# Side-chain replacements in a nanobody against a Vibrio lysozyme inhibitor

This site poses a mixed chemical problem: aromatic and aliphatic side chains on short strands lie beside polar and charged loops, so a binder must cover a hydrophobic patch while satisfying the polar groups around it. The target is a C-type lysozyme inhibitor domain-containing protein from Vibrio, and the binder is a 117-residue nanobody. All structures and binding effects here come from computation rather than experiment.

Target sequence: MMKKGRFIVMMGVALAGCSQSASQSDNTFQRDWIQYQCDAGKAFEVGYLPGQEKAWLKVDQQEFPLIQVPSGSGTKYILDDGTAATANPIVLHTKGTNARLEFARSIYKNCQFDE

Starting nanobody: EVQLVESGGGLVQTGGSLRLSCTASGSTVSFRYMGWYRQVPGTQYELVAGINAGGTIYYEDSVKGRFTISRDNAKNTLYLQMNSLKPEDTGMYYCAGAFVGVPELSWGQGTQVTVSS

Folding the sequences together gives this model.
């Protein structure tokens, strides 16, 4: 019937997801990379953080912090430079398993990952 | 165009310290995001630490508490203070960044850090 150990486990499970000492989220790298394959043999990876407001972009072996901004359709991320500037050298648009990446002057088109 | 030049690498014993510097020069030096990367030859680059213009700082877990990233805006210089160095910190260290008004991302030439047992 009711167990003292279950009470402790339930509380511990809820917050002892251990990996989430919340104050660390802004300073912790998330590395569960999703691979996107694009036209012309181009590719990049994205590691979405819990809640998906923030993410990490890996392209050409470089890693960039991204932050979500308002979008009319799908989801839009830009380089998290701390300014929310509209002229940003990195823009990632996603919708479902599809994406488009503007990386500096390069455009990665028709990018997809498999669910 | 922004040029990035790293310095401060060298040979140091385990437990020692080094401070890396990365000085930016060019038509504008207002940065958006800068980071330190390291590579052991034949491996992928690893982001070690980063800082954005809003002051948010990121550290790789293995260096947290030992390394400190900072920026001197008056000198257009990014620093990486590396304390309690370990042999696994050995590698070529690069700074890289994105700058206001510069469409290309900038990447330095690297400085070698070697930590001996």
């Amino acid at each position: 019937m009711m167990k003292k150990g279950r009470f402790i486990v339930m509380m511990g499970v809820a917050l002892a997801g251990c990996s989430q000492s919340a104050s660390q989220s802004d300073n912790t790298f998330q590395r569960d990379w999703i691979q996107y394959q694009c036209d012309a043999g181009k590719a990049f990876e994205v590691g979405y953080l819990p809640g998906q407001e923030k993410a990490w972009l890996k392209v050409d072996q470089q890693e960039f912090p991204l932050i979500q901004v308002p979008s009319g359709s799908g989801t839009k991320y830009i380089l998290d430079d701390g300014t929310a500037a509209t002229a940003n050298p990195i823009v990632l648009h996603t919708k479902g398993t599809n994406a488009r990446l503007e990386f500096a002057r390069s455009i990665y088109k028709n990018c997809q990952f498999d669910e | 165009e922004v040029q990035l030049v790293e310095s401060g690498g060298g040979l140091v014993q385990t437990g020692g310290s080094l401070r890396l510097s990365c000085t930016a020069s060019g038509s504008t030096v207002s940065f958006r995001y800068m980071g330190w990367y390291r590579q052991v030859p034949g491996t992928q680059y690893e982001l070690v630490a980063g800082i954005n213009a809003g002051g948010t700082i990121y550290y790789e877990d293995s260096v947290k508490g030992r390394f400190t990233i900072s920026r001197d805006n008056a000198k257009n210089t990014l620093y990486l203070q590396m304390n309690s160095l370990k042999p696994e910190d050995t590698g070529m260290y690069y700074c890289a960044g994105a700058f206001v008004g510069v469409p290309e991302l900038s990447w330095g030439q690297g400085t070698q850090v070697t930590v001996s047992s």

Numbering is sequential along each chain and follows no antibody scheme. Each mutant is made from, and compared with, the working design, the best so far. Replacements are always in the nanobody.

## 1. A98V

With A98V in place, the target is predicted to be engaged far better than by the starting design. Ala98, in CDR3, only grazes target Leu79 and Pro89, whereas valine packs against target Phe64 and Leu79. Binder Tyr33 also gains contact with Phe64. Filling this hydrophobic space apparently outweighs the loss of two hydrogen bonds to target Asp80, from binder Asn52 and Tyr58. A98V enters the working design.

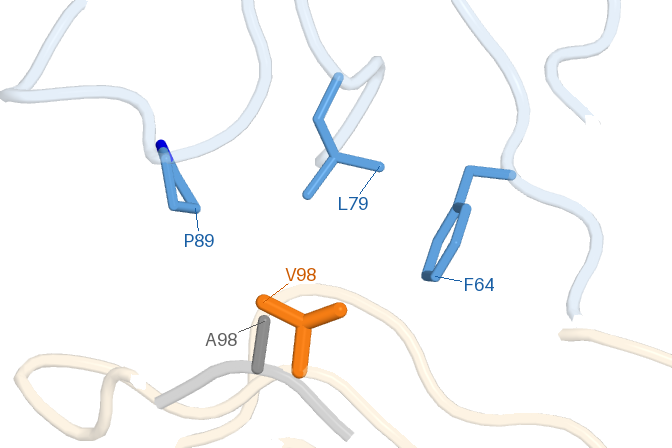
A98V beside target Phe64, Leu79 and Pro89, with the old side chain gray, the new one orange and target residues blue. Only one of the repeated predictions is pictured each time, with dashes for its possible hydrogen bonds; the description keeps to bonds found in a majority of the models.

## 2. Y33A and A96L

The Y33A/A96L mutant shows greatly reduced predicted binding and has no reliable pose. Tyr33, in CDR1, covers target Phe64, Pro65 and Leu79, which alanine is probably too small to do. Leucine also adds bulk at CDR3 position 96, where alanine just reaches target Gln62. Either could be responsible, and neither is kept.

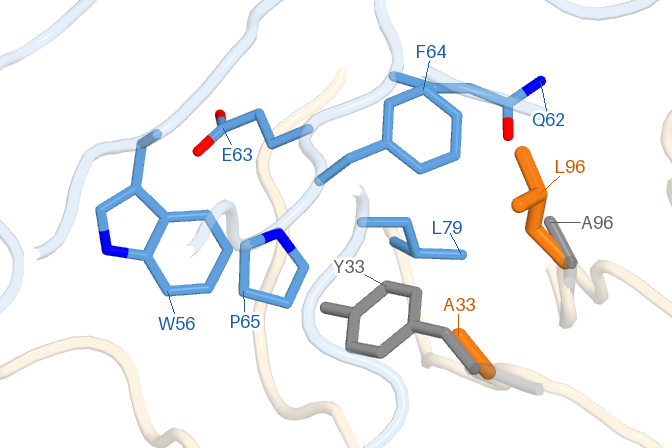
Y33A and A96L overlaid on the earlier pose, near target Gln62, Phe64, Pro65 and Leu79.

## 3. N52H and T56P

With N52H and T56P, predicted binding suffers heavily, and the complex cannot be modelled with confidence. In CDR2, Asn52 hydrogen-bonds to the backbone of target Asp80 and rests against Asp81, while Thr56 has no consistent contact. Histidine may not reproduce that bond, or proline may distort the loop. Both are dropped.

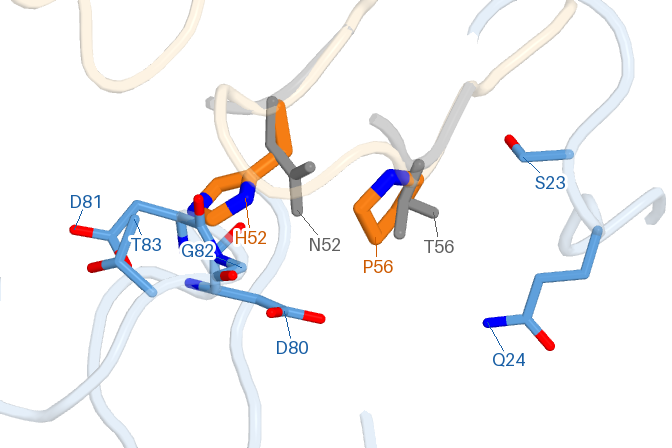
N52H and T56P overlaid on the earlier pose, near target Gln24, Asp80 and Asp81.

## 4. N52R, T56R and V98S

With N52R, T56R and V98S in place, modelled engagement is far worse than for the working design. No dependable pose emerges. Arginines in CDR2 might seem suited to the target's acidic loop, but one displaces Asn52 from its backbone bond, and serine removes the hydrophobic bulk of Val98 beside target Phe64 and Leu79. The effects cannot be separated, and none is retained.

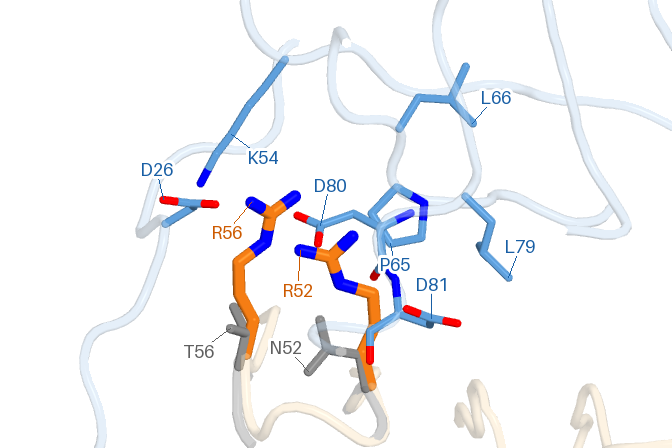
N52R and T56R overlaid on the earlier pose, near target Asp26, Asp80 and Asp81.

## 5. Y33V and L105V

The Y33V/L105V mutant shows much weaker predicted binding, with its placement unresolved. Tyr33 and CDR3 Leu105 both touch target Phe64, and Leu105 also meets target Phe103. Shortening both plausibly leaves this patch poorly covered, although neither is tested alone. The working design stands.

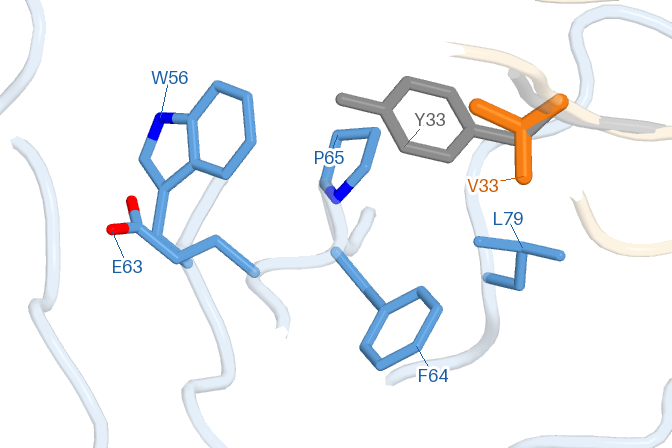
Y33V overlaid on the earlier pose, near target Phe64, Pro65 and Leu79.

## 6. Y58M

With Y58M, predicted binding suffers sharply and no convincing complex forms. Tyr58, in CDR2, lies against target Phe29, Trp56 and Pro65. Methionine is hydrophobic but flexible, so the result suggests that these rings need a broad, flat partner. Tyrosine stays.

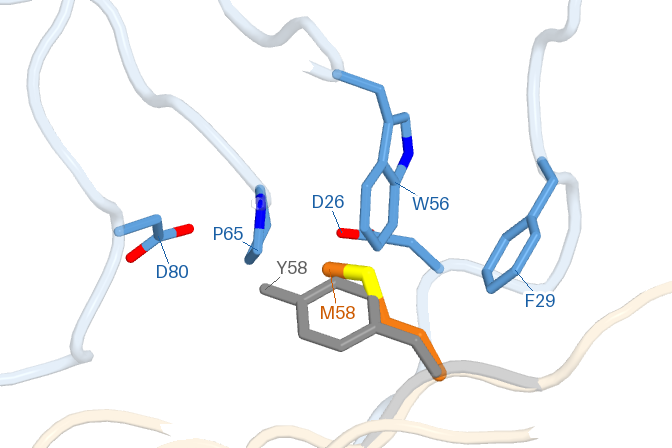
Y58M overlaid on the earlier pose, near target Phe29, Trp56 and Pro65.

## 7. T56I and Y58L

With T56I and Y58L in place, the target is expected to be engaged far worse, and the pose is uncertain. Leucine again removes the ring facing target Trp56 and Pro65. That could suffice, but isoleucine at the non-contacting position 56 may contribute. Neither is adopted.

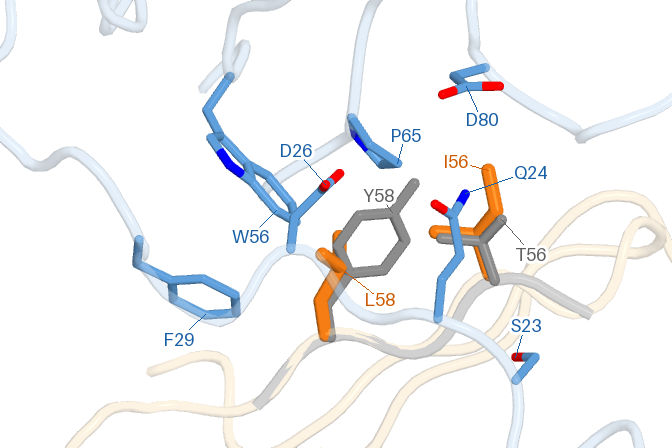
Y58L and T56I overlaid on the earlier pose, near target Asp26, Phe29, Trp56 and Pro65.

## 8. Y33F and N52Y

The Y33F/N52Y mutant shows a large fall in predicted binding and yields no trustworthy structure. Phenylalanine keeps the ring that covers target Phe64, Pro65 and Leu79, while tyrosine substitutes a bulky ring for the small amide bonded to target Asp80. N52Y looks more disruptive, but the lost hydroxyl at position 33 may also matter. Both are discarded.

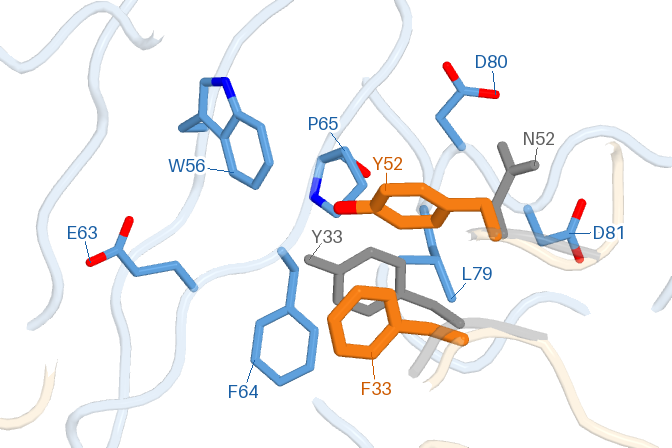
N52Y and Y33F overlaid on the earlier pose, near target Phe64, Leu79, Asp80 and Asp81.

## 9. Y58V

With Y58V, computed binding suffers severely, again without a settled pose. Valine is probably too short to span target Phe29, Trp56 and Pro65. Together with Y58M, this suggests that hydrophobicity alone is insufficient here. The working design is unchanged.

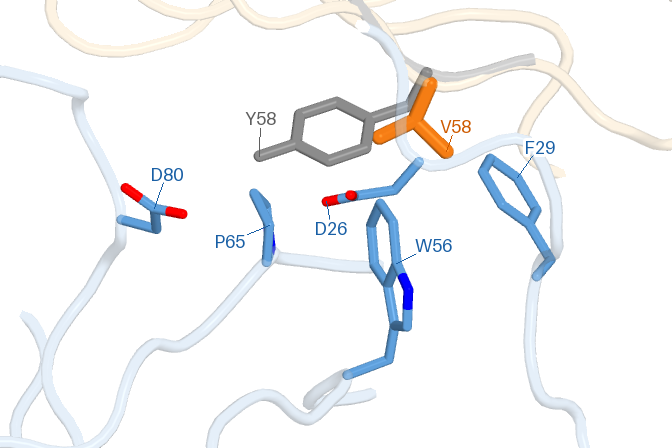
Y58V overlaid on the earlier pose, near target Phe29, Trp56 and Pro65.

## 10. T56Y

With T56Y in place, predicted engagement is far worse, and the nanobody cannot be placed reliably. Thr56 makes no lasting target contact, so the contacts do not explain this. The result also cautions against blaming only the accompanying replacements in mutants 3, 4 and 7. Threonine is retained.

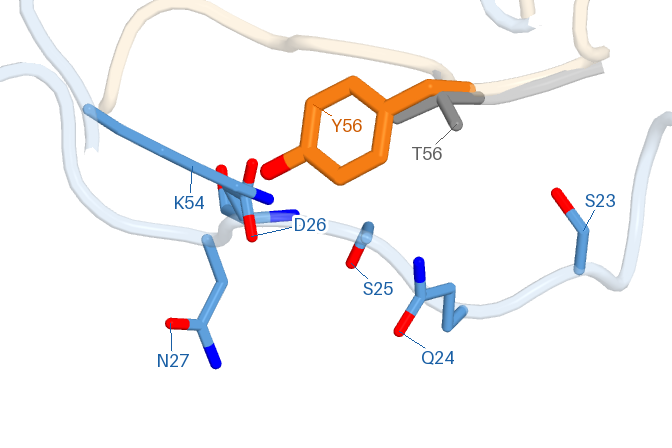
T56Y overlaid on the earlier pose, near target Ser23 to Asn27 and Lys54.

## 11. R32Y and V98I

The R32Y/V98I mutant shows strongly reduced predicted binding and no credible pose. Arg32, in CDR1, forms a salt bridge with target Asp81, bonds to the Ala87 backbone and packs against Leu79 and Pro89. Tyrosine removes its charge, while isoleucine adds a carbon beside target Phe64 and Leu79. This mutant alone cannot distinguish the two effects, and it is set aside.

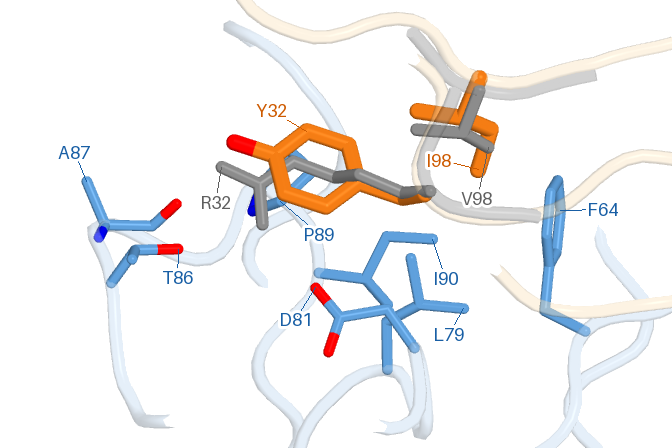
R32Y and V98I overlaid on the earlier pose, near target Phe64, Leu79, Asp81 and Pro89.

## 12. R32N

With R32N, predicted binding is essentially unaffected. Asparagine still touches target Leu79 and Pro89 and trades the Asp81 salt bridge for a hydrogen bond, while the Ala87 bond disappears. Binder Tyr58 regains its bond to target Asp80, and Val98 loses contact with Leu79. A positive charge at position 32 thus appears dispensable, but with no gain the working design keeps arginine.

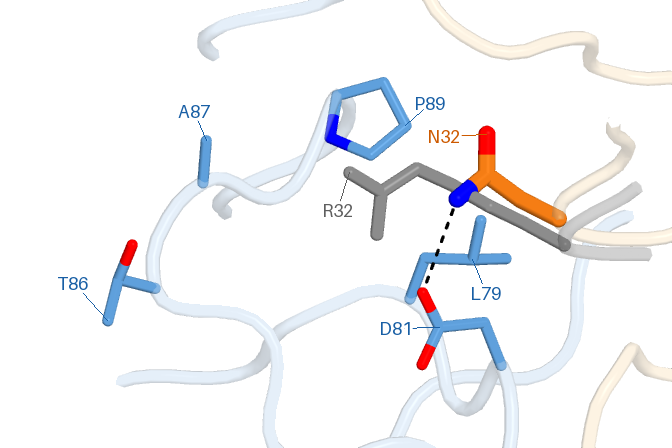
R32N beside target Leu79, Asp81, Ala87 and Pro89.

## 13. Y58F, E104D and L105I

With Y58F, E104D and L105I in place, the target is predicted to be engaged better than by the working design. Phe58 preserves the ring contacts with target Phe29, Trp56 and Pro65 and adds Asn27. In CDR3, Glu104 has no steady contact in the working design, whereas the shorter Asp104 forms a salt bridge with target Arg105. Binder Ile105, like leucine, meets target Phe64 and Phe103. In the framework, Gln44 gains contact with target Gln61, and Trp107 hydrogen-bonds to target Gln62. No single replacement can be credited, and all three are carried forward.

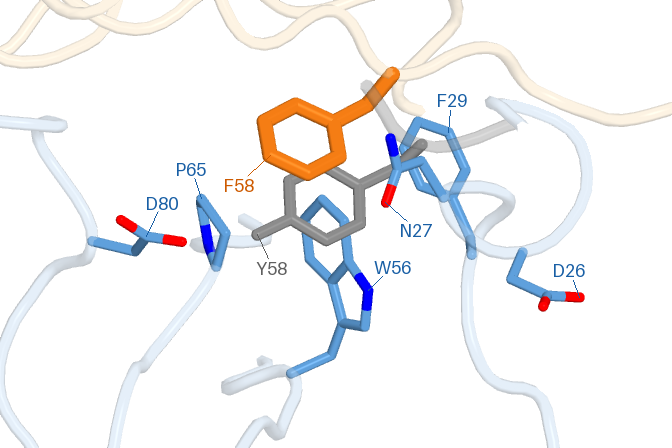
Y58F beside target Asn27, Phe29, Trp56 and Pro65.

## 14. G54V

The G54V mutant shows reduced predicted binding. Gly54, in CDR2, makes a backbone-to-backbone hydrogen bond with target Asp81. Valine loses it and touches target Gly82 instead. A branched side chain probably hinders the close approach of the two loops, and glycine is kept.

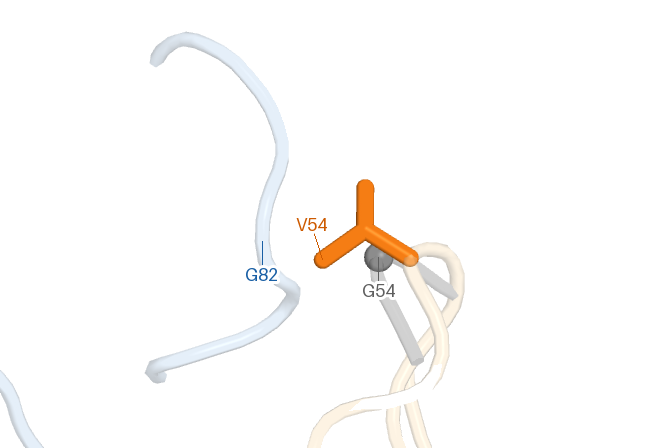
G54V beside target Gly82, with the old binder overlaid on the new pose.

## 15. R32Y and I57S

With R32Y and I57S, predicted binding improves. Tyr32 gives up the salt bridge and the Ala87 bond but packs against target Leu79, Asp81, Asn88 and Pro89, suggesting that a ring suits this surface. In CDR2, Ile57 only brushes target Asn27, and serine makes no steady contact. Binder Ile105 gains target Gln62, while Asp104 loses packing against target Arg105. Both replacements are kept, with the credit undivided. Tolerance of Tyr32 points to V98I as the liability in mutant 11, although the background differs.

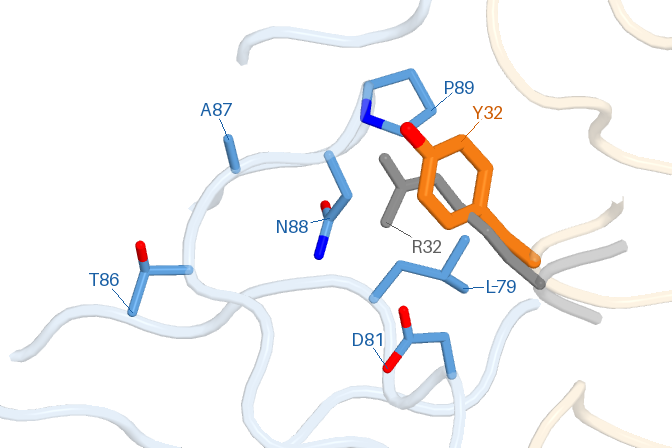
R32Y beside target Leu79, Asp81, Asn88 and Pro89.

## 16. F58W

With F58W in place, modelled engagement is better than for the working design. Phe58 at this stage touches target Trp56 and Pro65. Tryptophan holds both and reaches target Asn27, consistent with a preference for a broad aromatic face. F58W is retained.

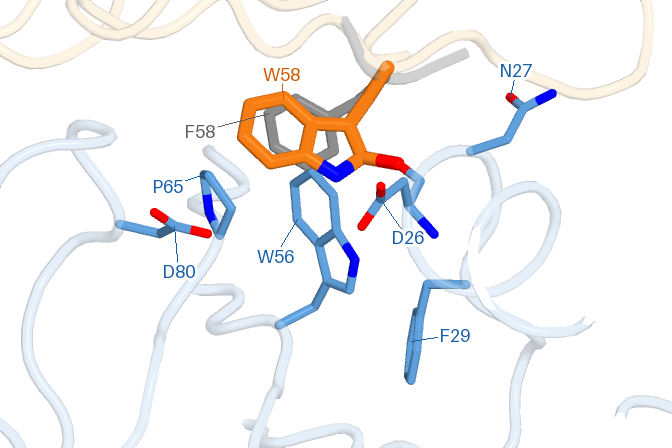
F58W beside target Asn27, Trp56 and Pro65.

## The resulting design

Mutant 16 is the best overall, carrying R32Y, I57S, Y58W, A98V, E104D and L105I. Its interface is modelled with confidence, and its predicted binding is far better than at the start.

Final nanobody: EVQLVESGGGLVQTGGSLRLSCTASGSTVSFYYMGWYRQVPGTQYELVAGINAGGTSWYEDSVKGRFTISRDNAKNTLYLQMNSLKPEDTGMYYCAGVFVGVPDISWGQGTQVTVSS

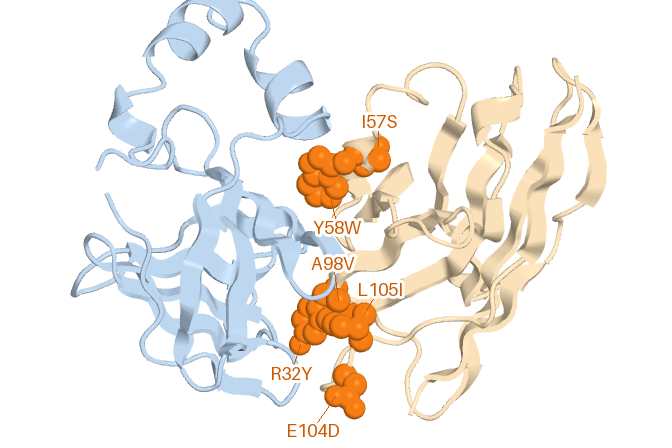
The final complex, with the target pale blue, the binder pale orange and side chains that differ from the start as orange spheres.

## What the target wants

The predictions favor close hydrophobic coverage of target Phe64, Pro65, Leu79, Pro89 and Phe103, supplied by binder Tyr32, Tyr33, Val98 and Ile105. They also favor an aromatic ring at binder position 58, preferably tryptophan, against target Trp56 and Pro65. Valine at 98 and tryptophan at 58 are the individually supported gains.

At the target's Asp80–Asp81 loop, the models favor hydrogen bonds to the backbone from small binder residues, Asn52, Ala53 and Gly54, with no evident need for positive charge. Binder Asp104 pairs with target Arg105, and framework Tyr37, Gln44, Tyr45, Leu47 and Trp107 cover target Gln61 to Glu63.

The predictions argue against non-aromatic residues at binder position 58, valine at 54 and tyrosine at 56. Shrinking Tyr33, enlarging Asn52 and changing Val98 to serine or isoleucine also appear unfavorable, although these are seen only in combined mutants.